Our target is a metallopeptidase from Actinomycetes: MKFRGFEDYAHEHGIDAEVLPEEQNSDYESGVATIEGAKWHIRTARNTPTKPGAFVAFWCRDKDGTTAPFKADEVISGLLVFVEQNGQRGVFRFTAEHLEALGITTGKHPGKRGFRVYPSWETNLNKQATATQRAQSPAFQEY

We start from this minibinder of 63 residues: SKYLEEYKKLKKKLKKEIKEGKVTDFEAEGVVFDKFGYGDANPDVDNIWADFNDFLEEMKAQQ

Here is the predicted structure of the unmutated complex.
């Protein structure tokens, strides 16, 4: 199964969606899902066993073949990031506006090629991780 | 691991270059990505990314 995180989520919520695989970021189950007529990038984050939270790659190649963040106007509806830690499952539903506010897409900010995610169940985070978790929490849902 | 040793050397170099104004944090992120990318088998690569993300946030906070 190439999209285990998304497929588990779709099954749990009765979502019937097709996924088109993306070539880049394949270690993170990368693809584009069409859900109720809207297209979303999907990723599954990878846990960081020696640090809290998880990590996800979200980048593309520009015309020169160089890796780059996605542009703010090119992320469609946004990005779904699936995470599972110790049997607990969750999803971050980052809209395009939220990705821009987090500085992930290129636009008002330079953007990032990957970033950390902190599910709301994570505790004992340092100050910066707590701030990131808080900024991400509007998108986060357990299932 | 071999990746952690290479990463530590690269991080030290990039820290110096950022302090000297030769490299931005955005450029440094690109360098680390190009060097270590993502392999399908090594969880240390993910920890390297997490550590480097923390490092870049620390550098910003010292502004």
């Amino acid at each position: 199964m190439k999209f285990r995180g998304f497929e588990d989520y779709a099954h749990e919520h009765g979502i019937d969606a097709e996924v088109l695989p993306e070539e880049q970021n394949s270690d993170y189950e990368s693809g584009v899902a069409t859900i109720e007529g809207a297209k979303w990038h999907i990723r599954t984050a990878r846990n960081t066993p020696t640090k809290p939270g998880a990590f996800v790659a979200f980048w593309c190649r520009d015309k020169d073949g160089t890796t780059a963040p996605f542009k703010a106007d090119e992320v469609i509806s946004g990005l779904l990031v699936f995470v599972e830690q110790n049997g607990q499952r969750g999803v971050f539903r980052f809209t395009a506006e939220h990705l821009e506010a987090l500085g992930i897409t290129t636009g008002k900010h330079p953007g990032k090629r990957g970033f950390r995610v902190y599910p709301s169940w994570e505790t004992n985070l340092n100050k910066q991780a707590t701030a990131t978790q808080r900024a991400q929490s509007p998108a986060f849902q357990e299932y | 691991s071999k990746y952690l040793e290479e990463y530590k050397k690269l991080k030290k170099k990039l820290k110096k270059e950022i302090k000297e104004g030769k490299v931005t944090d955005f450029e440094a992120e690109g360098v680390v990505f190009d060097k270590f990318g993502y392999g399908d088998a090594n969880p240390d690569v993910d920890n390297i990314w997490a550590d480097f993300n923390d490092f870049l946030e620390e550098m910003k906070a010292q502004q």

Let's look at the site. The target's F55 and A57, on a strand, offer a hydrophobic surface together with W59. Around them are the positive side chains of R46, K51, K112, R113 and R116, along with an acidic D27 and a polar Q128. All the structures and binding effects we'll discuss, however plausible, are computed rather than measured.

Each trial mutates the best binder so far, which we'll call the working design.

## Trial 1: A50K

Put simply, A50K, in the binder's third helix, is predicted to make it stick less tightly. Neither the start nor this variant can be placed reliably on the target, so we have no contacts to explain why.

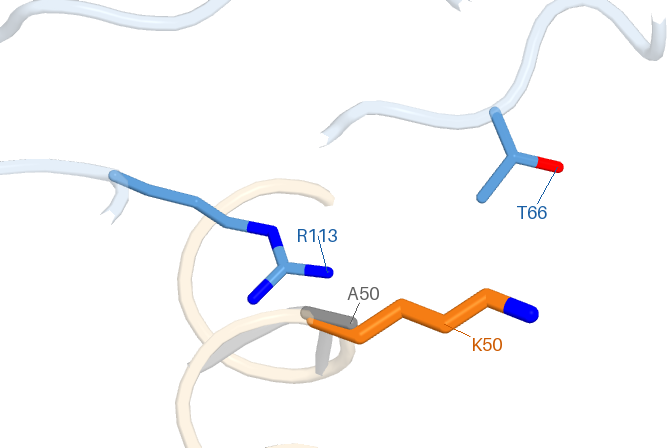
A50K near target T66 and R113, with the old binder laid onto the new pose, the old side chain gray, the new one orange and target residues blue. Each close-up shows one of several predicted models, with close polar atoms joined by dashes; the description keeps to bonds found in a majority of the models.

## Trial 2: E29K

After E29K, in the second helix, predicted binding deteriorates. The placement is still uncertain, though trading a negative charge for a positive one may suit this basic site poorly.

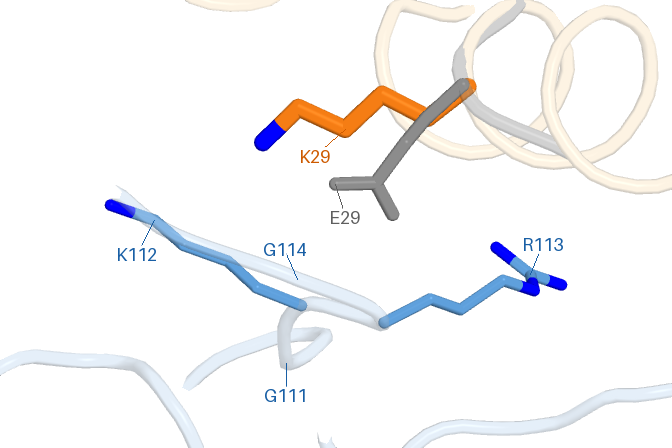
E29K beside target K112 and R113.

## Trial 3: D46F

With D46F, in the third helix, the computed affinity rises sharply. The binder now takes a well-defined position, with F46 against the target's R46, T48 and F55. An aromatic ring can cover nonpolar surface where a carboxylate would be costly to bury, so it probably serves as an anchor. We carry D46F forward.

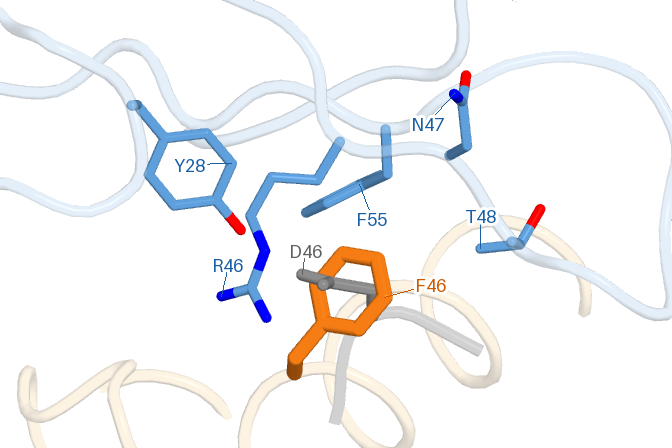
D46F with target R46, T48 and F55.

## Trial 4: E29Q and D40K

With E29Q and D40K together, modelled binding comes out about equal to the working design's. Glutamine loses the salt bridge to target R113 but keeps the hydrogen bond to its backbone. In the binder's loop, D40 sits near the like charge of target D27, whereas lysine finds no lasting partner. The effects may cancel, or both may be small. We keep neither mutation.

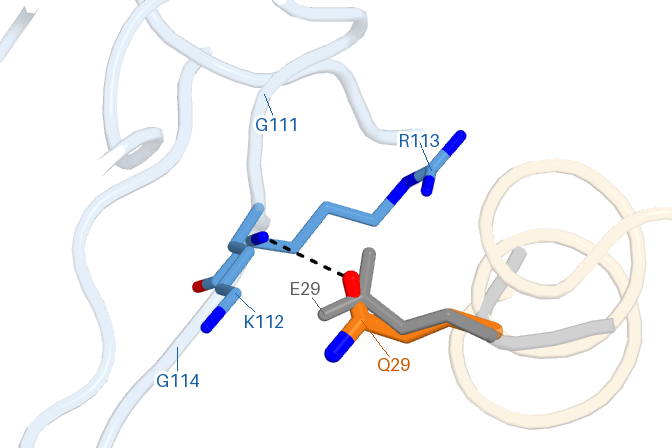
E29Q beside target K112, R113 and G114.

## Trial 5: E57Y

After E57Y, the binder is expected to hold on far more loosely than the working design. This third-helix glutamate forms a salt bridge with target K112. Tyrosine cannot supply the charge, which may be why the binder no longer has a clear placement.

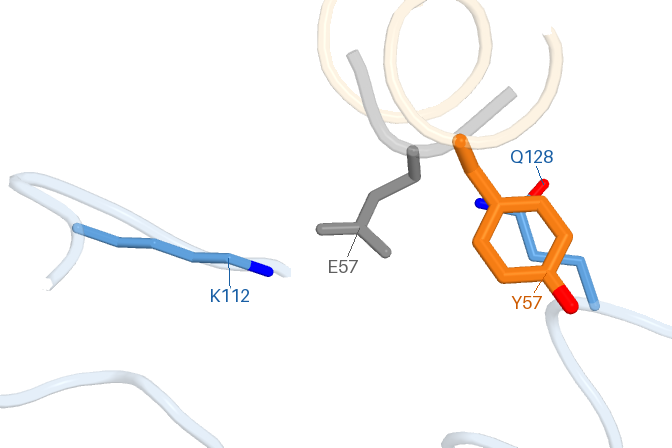
E57Y with target K112 and Q128.

## Trial 6: N53Q

N53Q, one turn back along the helix, makes the binder stick far less tightly in the prediction. Asparagine rests against target F55 and hydrogen bonds to K112. The longer glutamine still touches F55 but bonds to the backbone of target G114 instead. Binder K60 also comes near K112, so the extra reach may force a less favorable fit.

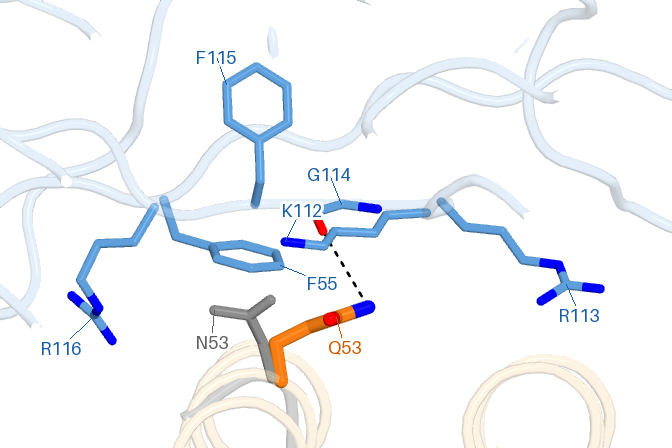
N53Q among target F55, K112 and G114.

## Trial 7: D40A

After D40A, computed binding remains comparable. Alanine removes the repulsion with target D27, bonds to it through the backbone, and also touches target Y28 and R46. Meanwhile, binder E29 and N53 each lose a hydrogen bond, perhaps offsetting the gain. The working design stays as it is.

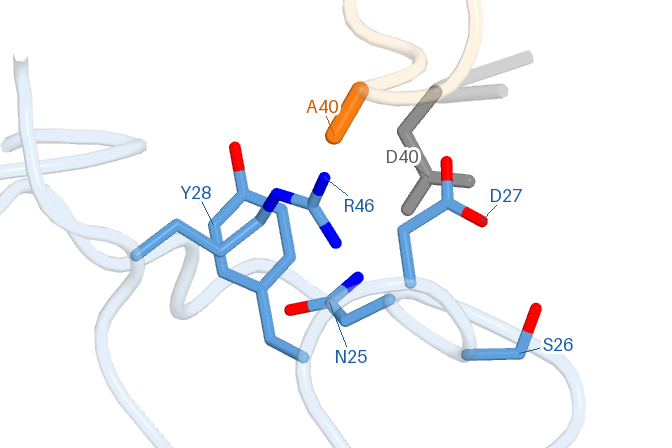
D40A near target D27, Y28 and R46.

## Trial 8: N53D

With N53D, the predicted affinity falls steeply. Aspartate does form a salt bridge with target K112, but the binder shifts, and its residues 46, 50 and 53 all leave target F55. The new charge pair, even with binder Y38 moving onto F55, apparently cannot replace that packing.

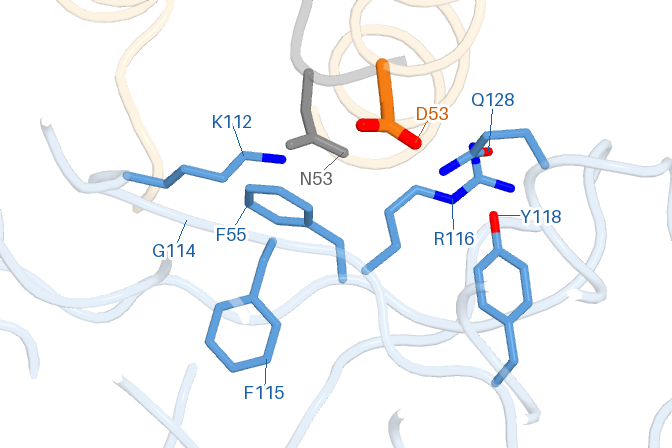
N53D with target F55, K112 and R116.

## Trial 9: G30D

With G30D, modelled binding comes out much weaker than for the working design. This second-helix glycine only grazes target R113, and with aspartate the binder's position becomes uncertain. An acid beside an arginine sounds attractive, but there may be no room for it.

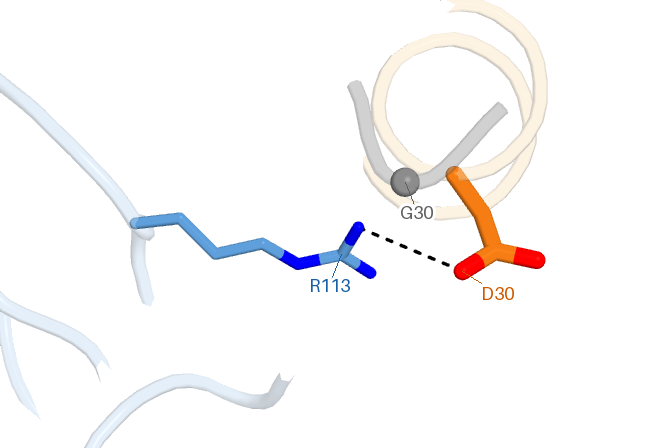
G30D next to target R113.

## Trial 10: E58I

After E58I, in the third helix, the binder's predicted grip is far looser than the working design's. Neither side chain makes lasting contact with the target. Binder F46 loses target T48, and binder N53 its bond to target K112, but the contacts don't tell us how this mutation causes that.

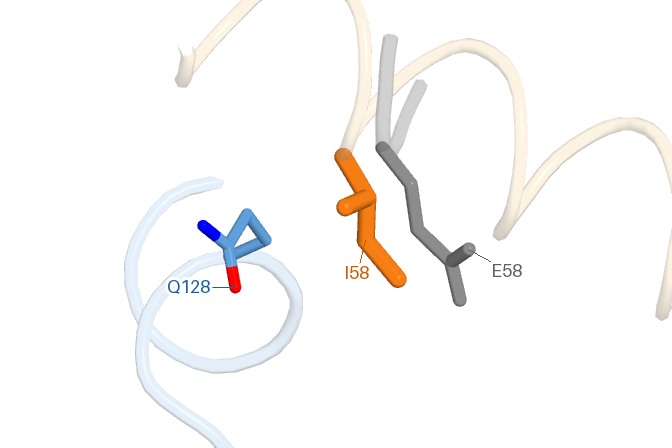
E58I and target Q128.

## Trial 11: D54N

Put simply, D54N is predicted to make the binder stick much less tightly. From the third helix, aspartate forms salt bridges with target K51 and R116. Asparagine has nearly the same shape, yet leaves no dependable placement, which points to the charge as what matters.

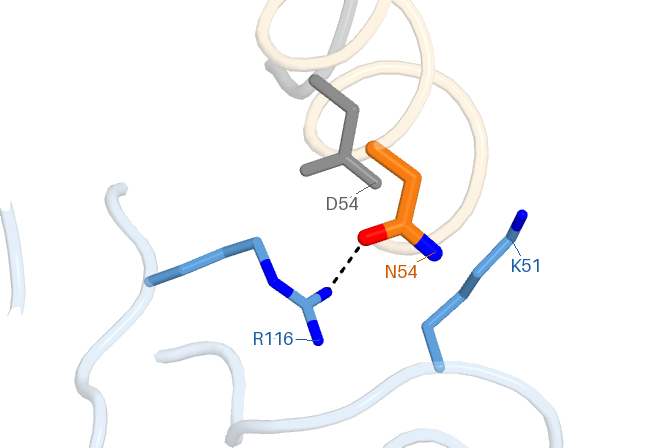
D54N with target K51 and R116.

## Trial 12: E57D

After E57D, computed binding deteriorates badly. The shorter acid keeps the salt bridge to target K112, while binder N53 loses its hydrogen bond to that lysine. The same bond disappears in trials 4 and 7 with no net cost, so it is a weak explanation. Glutamate's reach may matter as well as its charge.

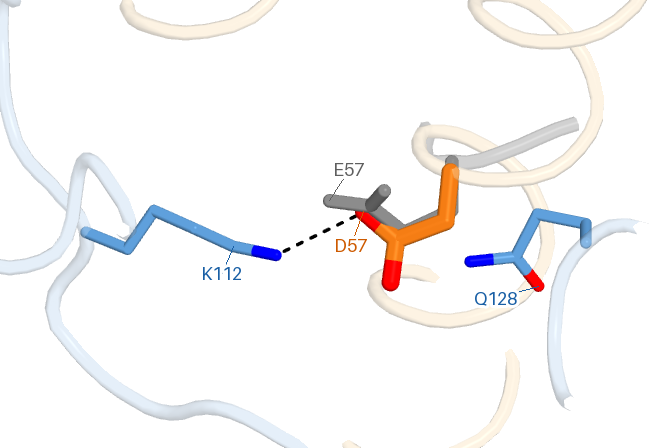
E57D near target K112 and Q128.

## Trial 13: A50Y

With A50Y, the expected affinity falls. Alanine touches only target F55, while tyrosine adds target T48, P49 and K51, plus a hydrogen bond to T50. So more contacts need not mean a better design. The bulk may disturb the helix's seating, since binder K60 now approaches the like charge of target K112.

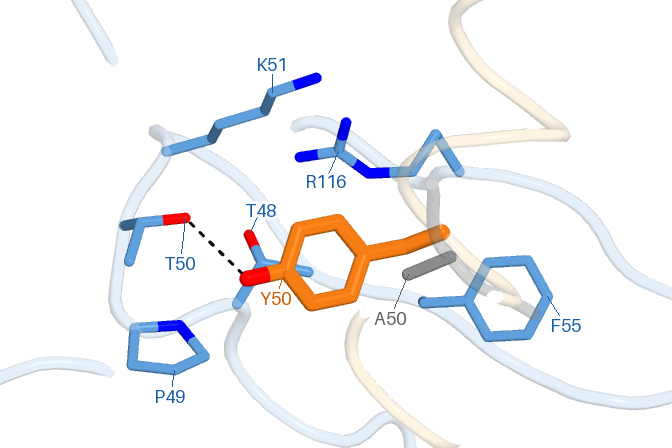
A50Y among target T48, P49, T50, K51 and F55.

## Trial 14: E29W

With E29W, predicted binding comes out weaker than for the working design. Tryptophan lies along target K112, R113 and G114, but gives up both the salt bridge and the backbone hydrogen bond to R113. Recall that glutamine keeps that hydrogen bond, which suggests a polar side chain suits this position better than bulk.

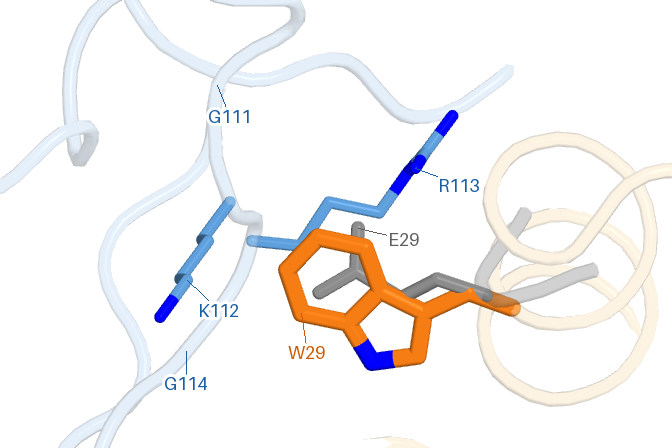
E29W against target K112, R113 and G114.

## Trial 15: F26D

After F26D, in the second helix, the binder is predicted to hold on more tightly than the working design. Phenylalanine touches target P69, P110, G111 and R113, while aspartate keeps only the packing against P110. A negative charge may suit this basic loop. Further away, binder E57 gains hydrogen bonds to target Q128, although binder D51 loses its salt bridge with target K51. We carry F26D forward alongside D46F.

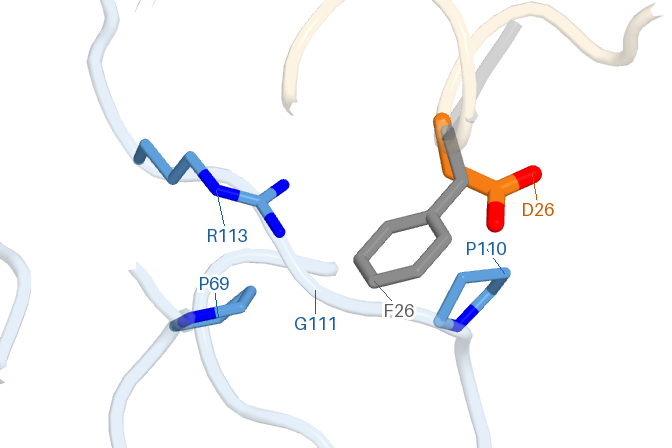
F26D with target P69, P110 and R113.

## Trial 16: E57I

E57I makes the modelled binder stick far less tightly. Isoleucine can replace neither the salt bridge to target K112 nor the side-chain hydrogen bond to target Q128, and the complex becomes ill-defined. An aromatic, a shorter acid and an aliphatic residue all fall well short of glutamate here.

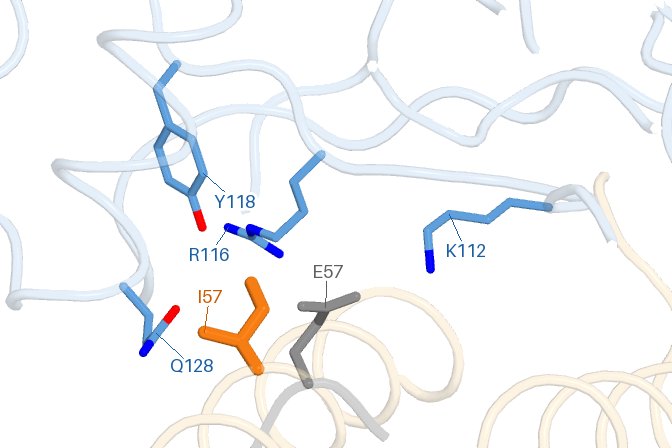
E57I beside target K112 and Q128.

## Trial 17: F46Y

After F46Y, predicted binding deteriorates sharply. The ring stays on target R46 but trades T48 and F55 for Y28 and D27, hydrogen bonding to the latter. Elsewhere, binder F33 comes off target R113. The hydroxyl's need for a polar partner plausibly draws the anchor out of place.

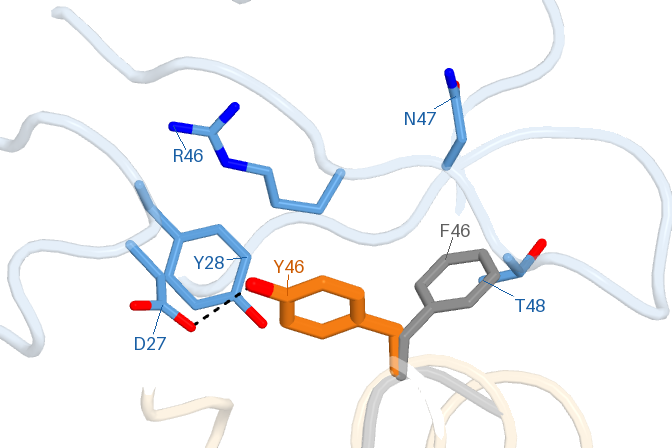
F46Y near target D27, Y28, R46 and T48, with the old binder laid onto the new pose.

## Trial 18: D26F and A41E

With D26F and A41E together, the computed affinity falls a long way. The restored phenylalanine again lies against target P69, P110 and R113. In the binder's loop, A41 just brushes target D27, while glutamate finds no stable partner, possibly repelled by that acid. Undoing F26D probably costs something, but we haven't seen A41E alone on this working design.

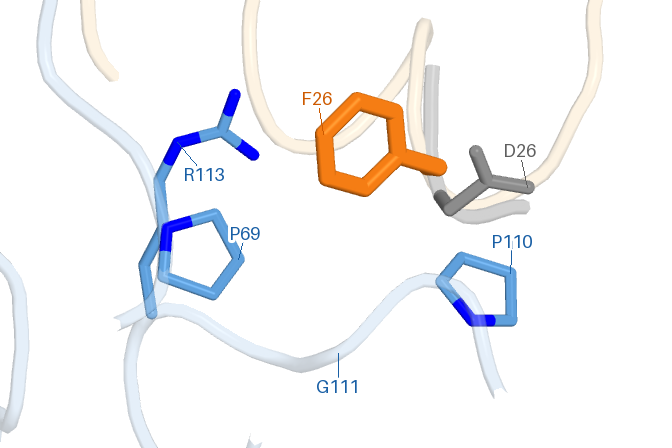
D26F with target P69, P110 and R113.

## Trial 19: D40A and W49L

With D40A and W49L, predicted binding comes out stronger than for the working design. Binder D40 only skims target D27, whereas A40 uses its backbone to hydrogen bond with target R46. In the third helix, tryptophan covers target F55, A57 and W59, and leucine keeps just F55.

The smaller residue may make room for binder Y38, which now hydrogen bonds to target R61 and the backbone of G65. D40A alone makes little difference in trial 7, but that is an earlier design and W49L is never tried alone, so the credit goes to the pair. We keep both.

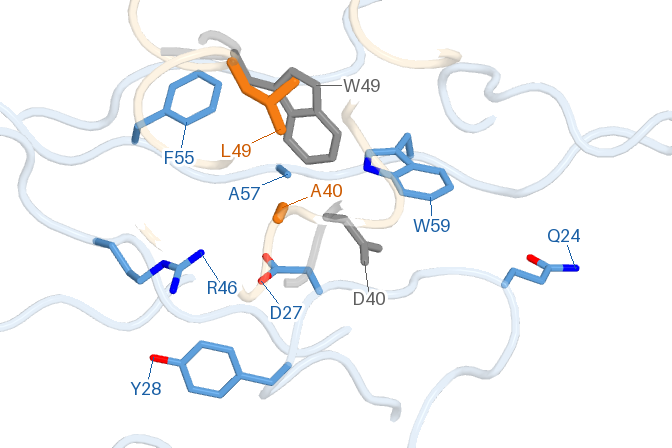
W49L and D40A with target D27, R46, F55, A57 and W59.

## What this target wants

The best design of the series carries F26D, D40A, D46F and W49L, and is predicted to bind far better than the start, with a well-defined interface: SKYLEEYKKLKKKLKKEIKEGKVTDDEAEGVVFDKFGYGAANPDVFNILADFNDFLEEMKAQQ

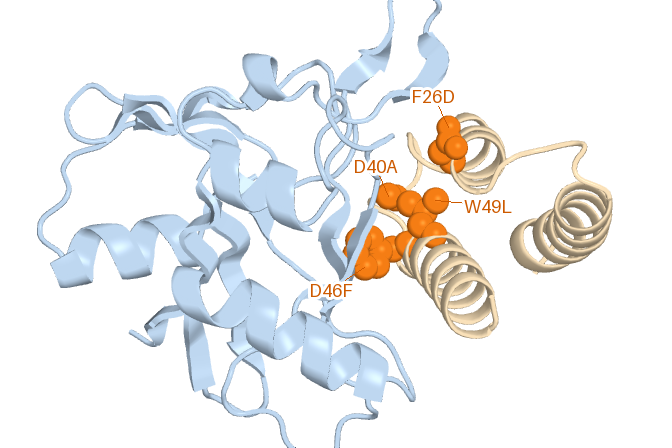
The whole final complex, with the target pale blue, the binder pale orange and side chains that differ from the start as orange spheres.

The predictions favor a compact core around target F55. On the binder, that means phenylalanine at 46, a small alanine at 50 and a neutral asparagine at 53, with leucine at 49 when paired with alanine at 40.

Around that core, they favor well-placed acids: binder D54 for target R116, a full-length E57 for target K112 and Q128, and D26 by target P110 and R113. Binder position 29 seems to need a side chain that can hydrogen bond to the backbone of target R113. Binder F33, D34 and Y38 extend the interface over target W59, R61, T66 and T67, though no trial mutates them.

They disfavor removing the charge at binder positions 54 or 57, adding a hydroxyl at 46, putting large aromatics at 29 or 50, and placing isoleucine at 58. Even on this basic surface, an acid has to fit, and aspartate at 30, 53 or 57 carries a heavy predicted cost.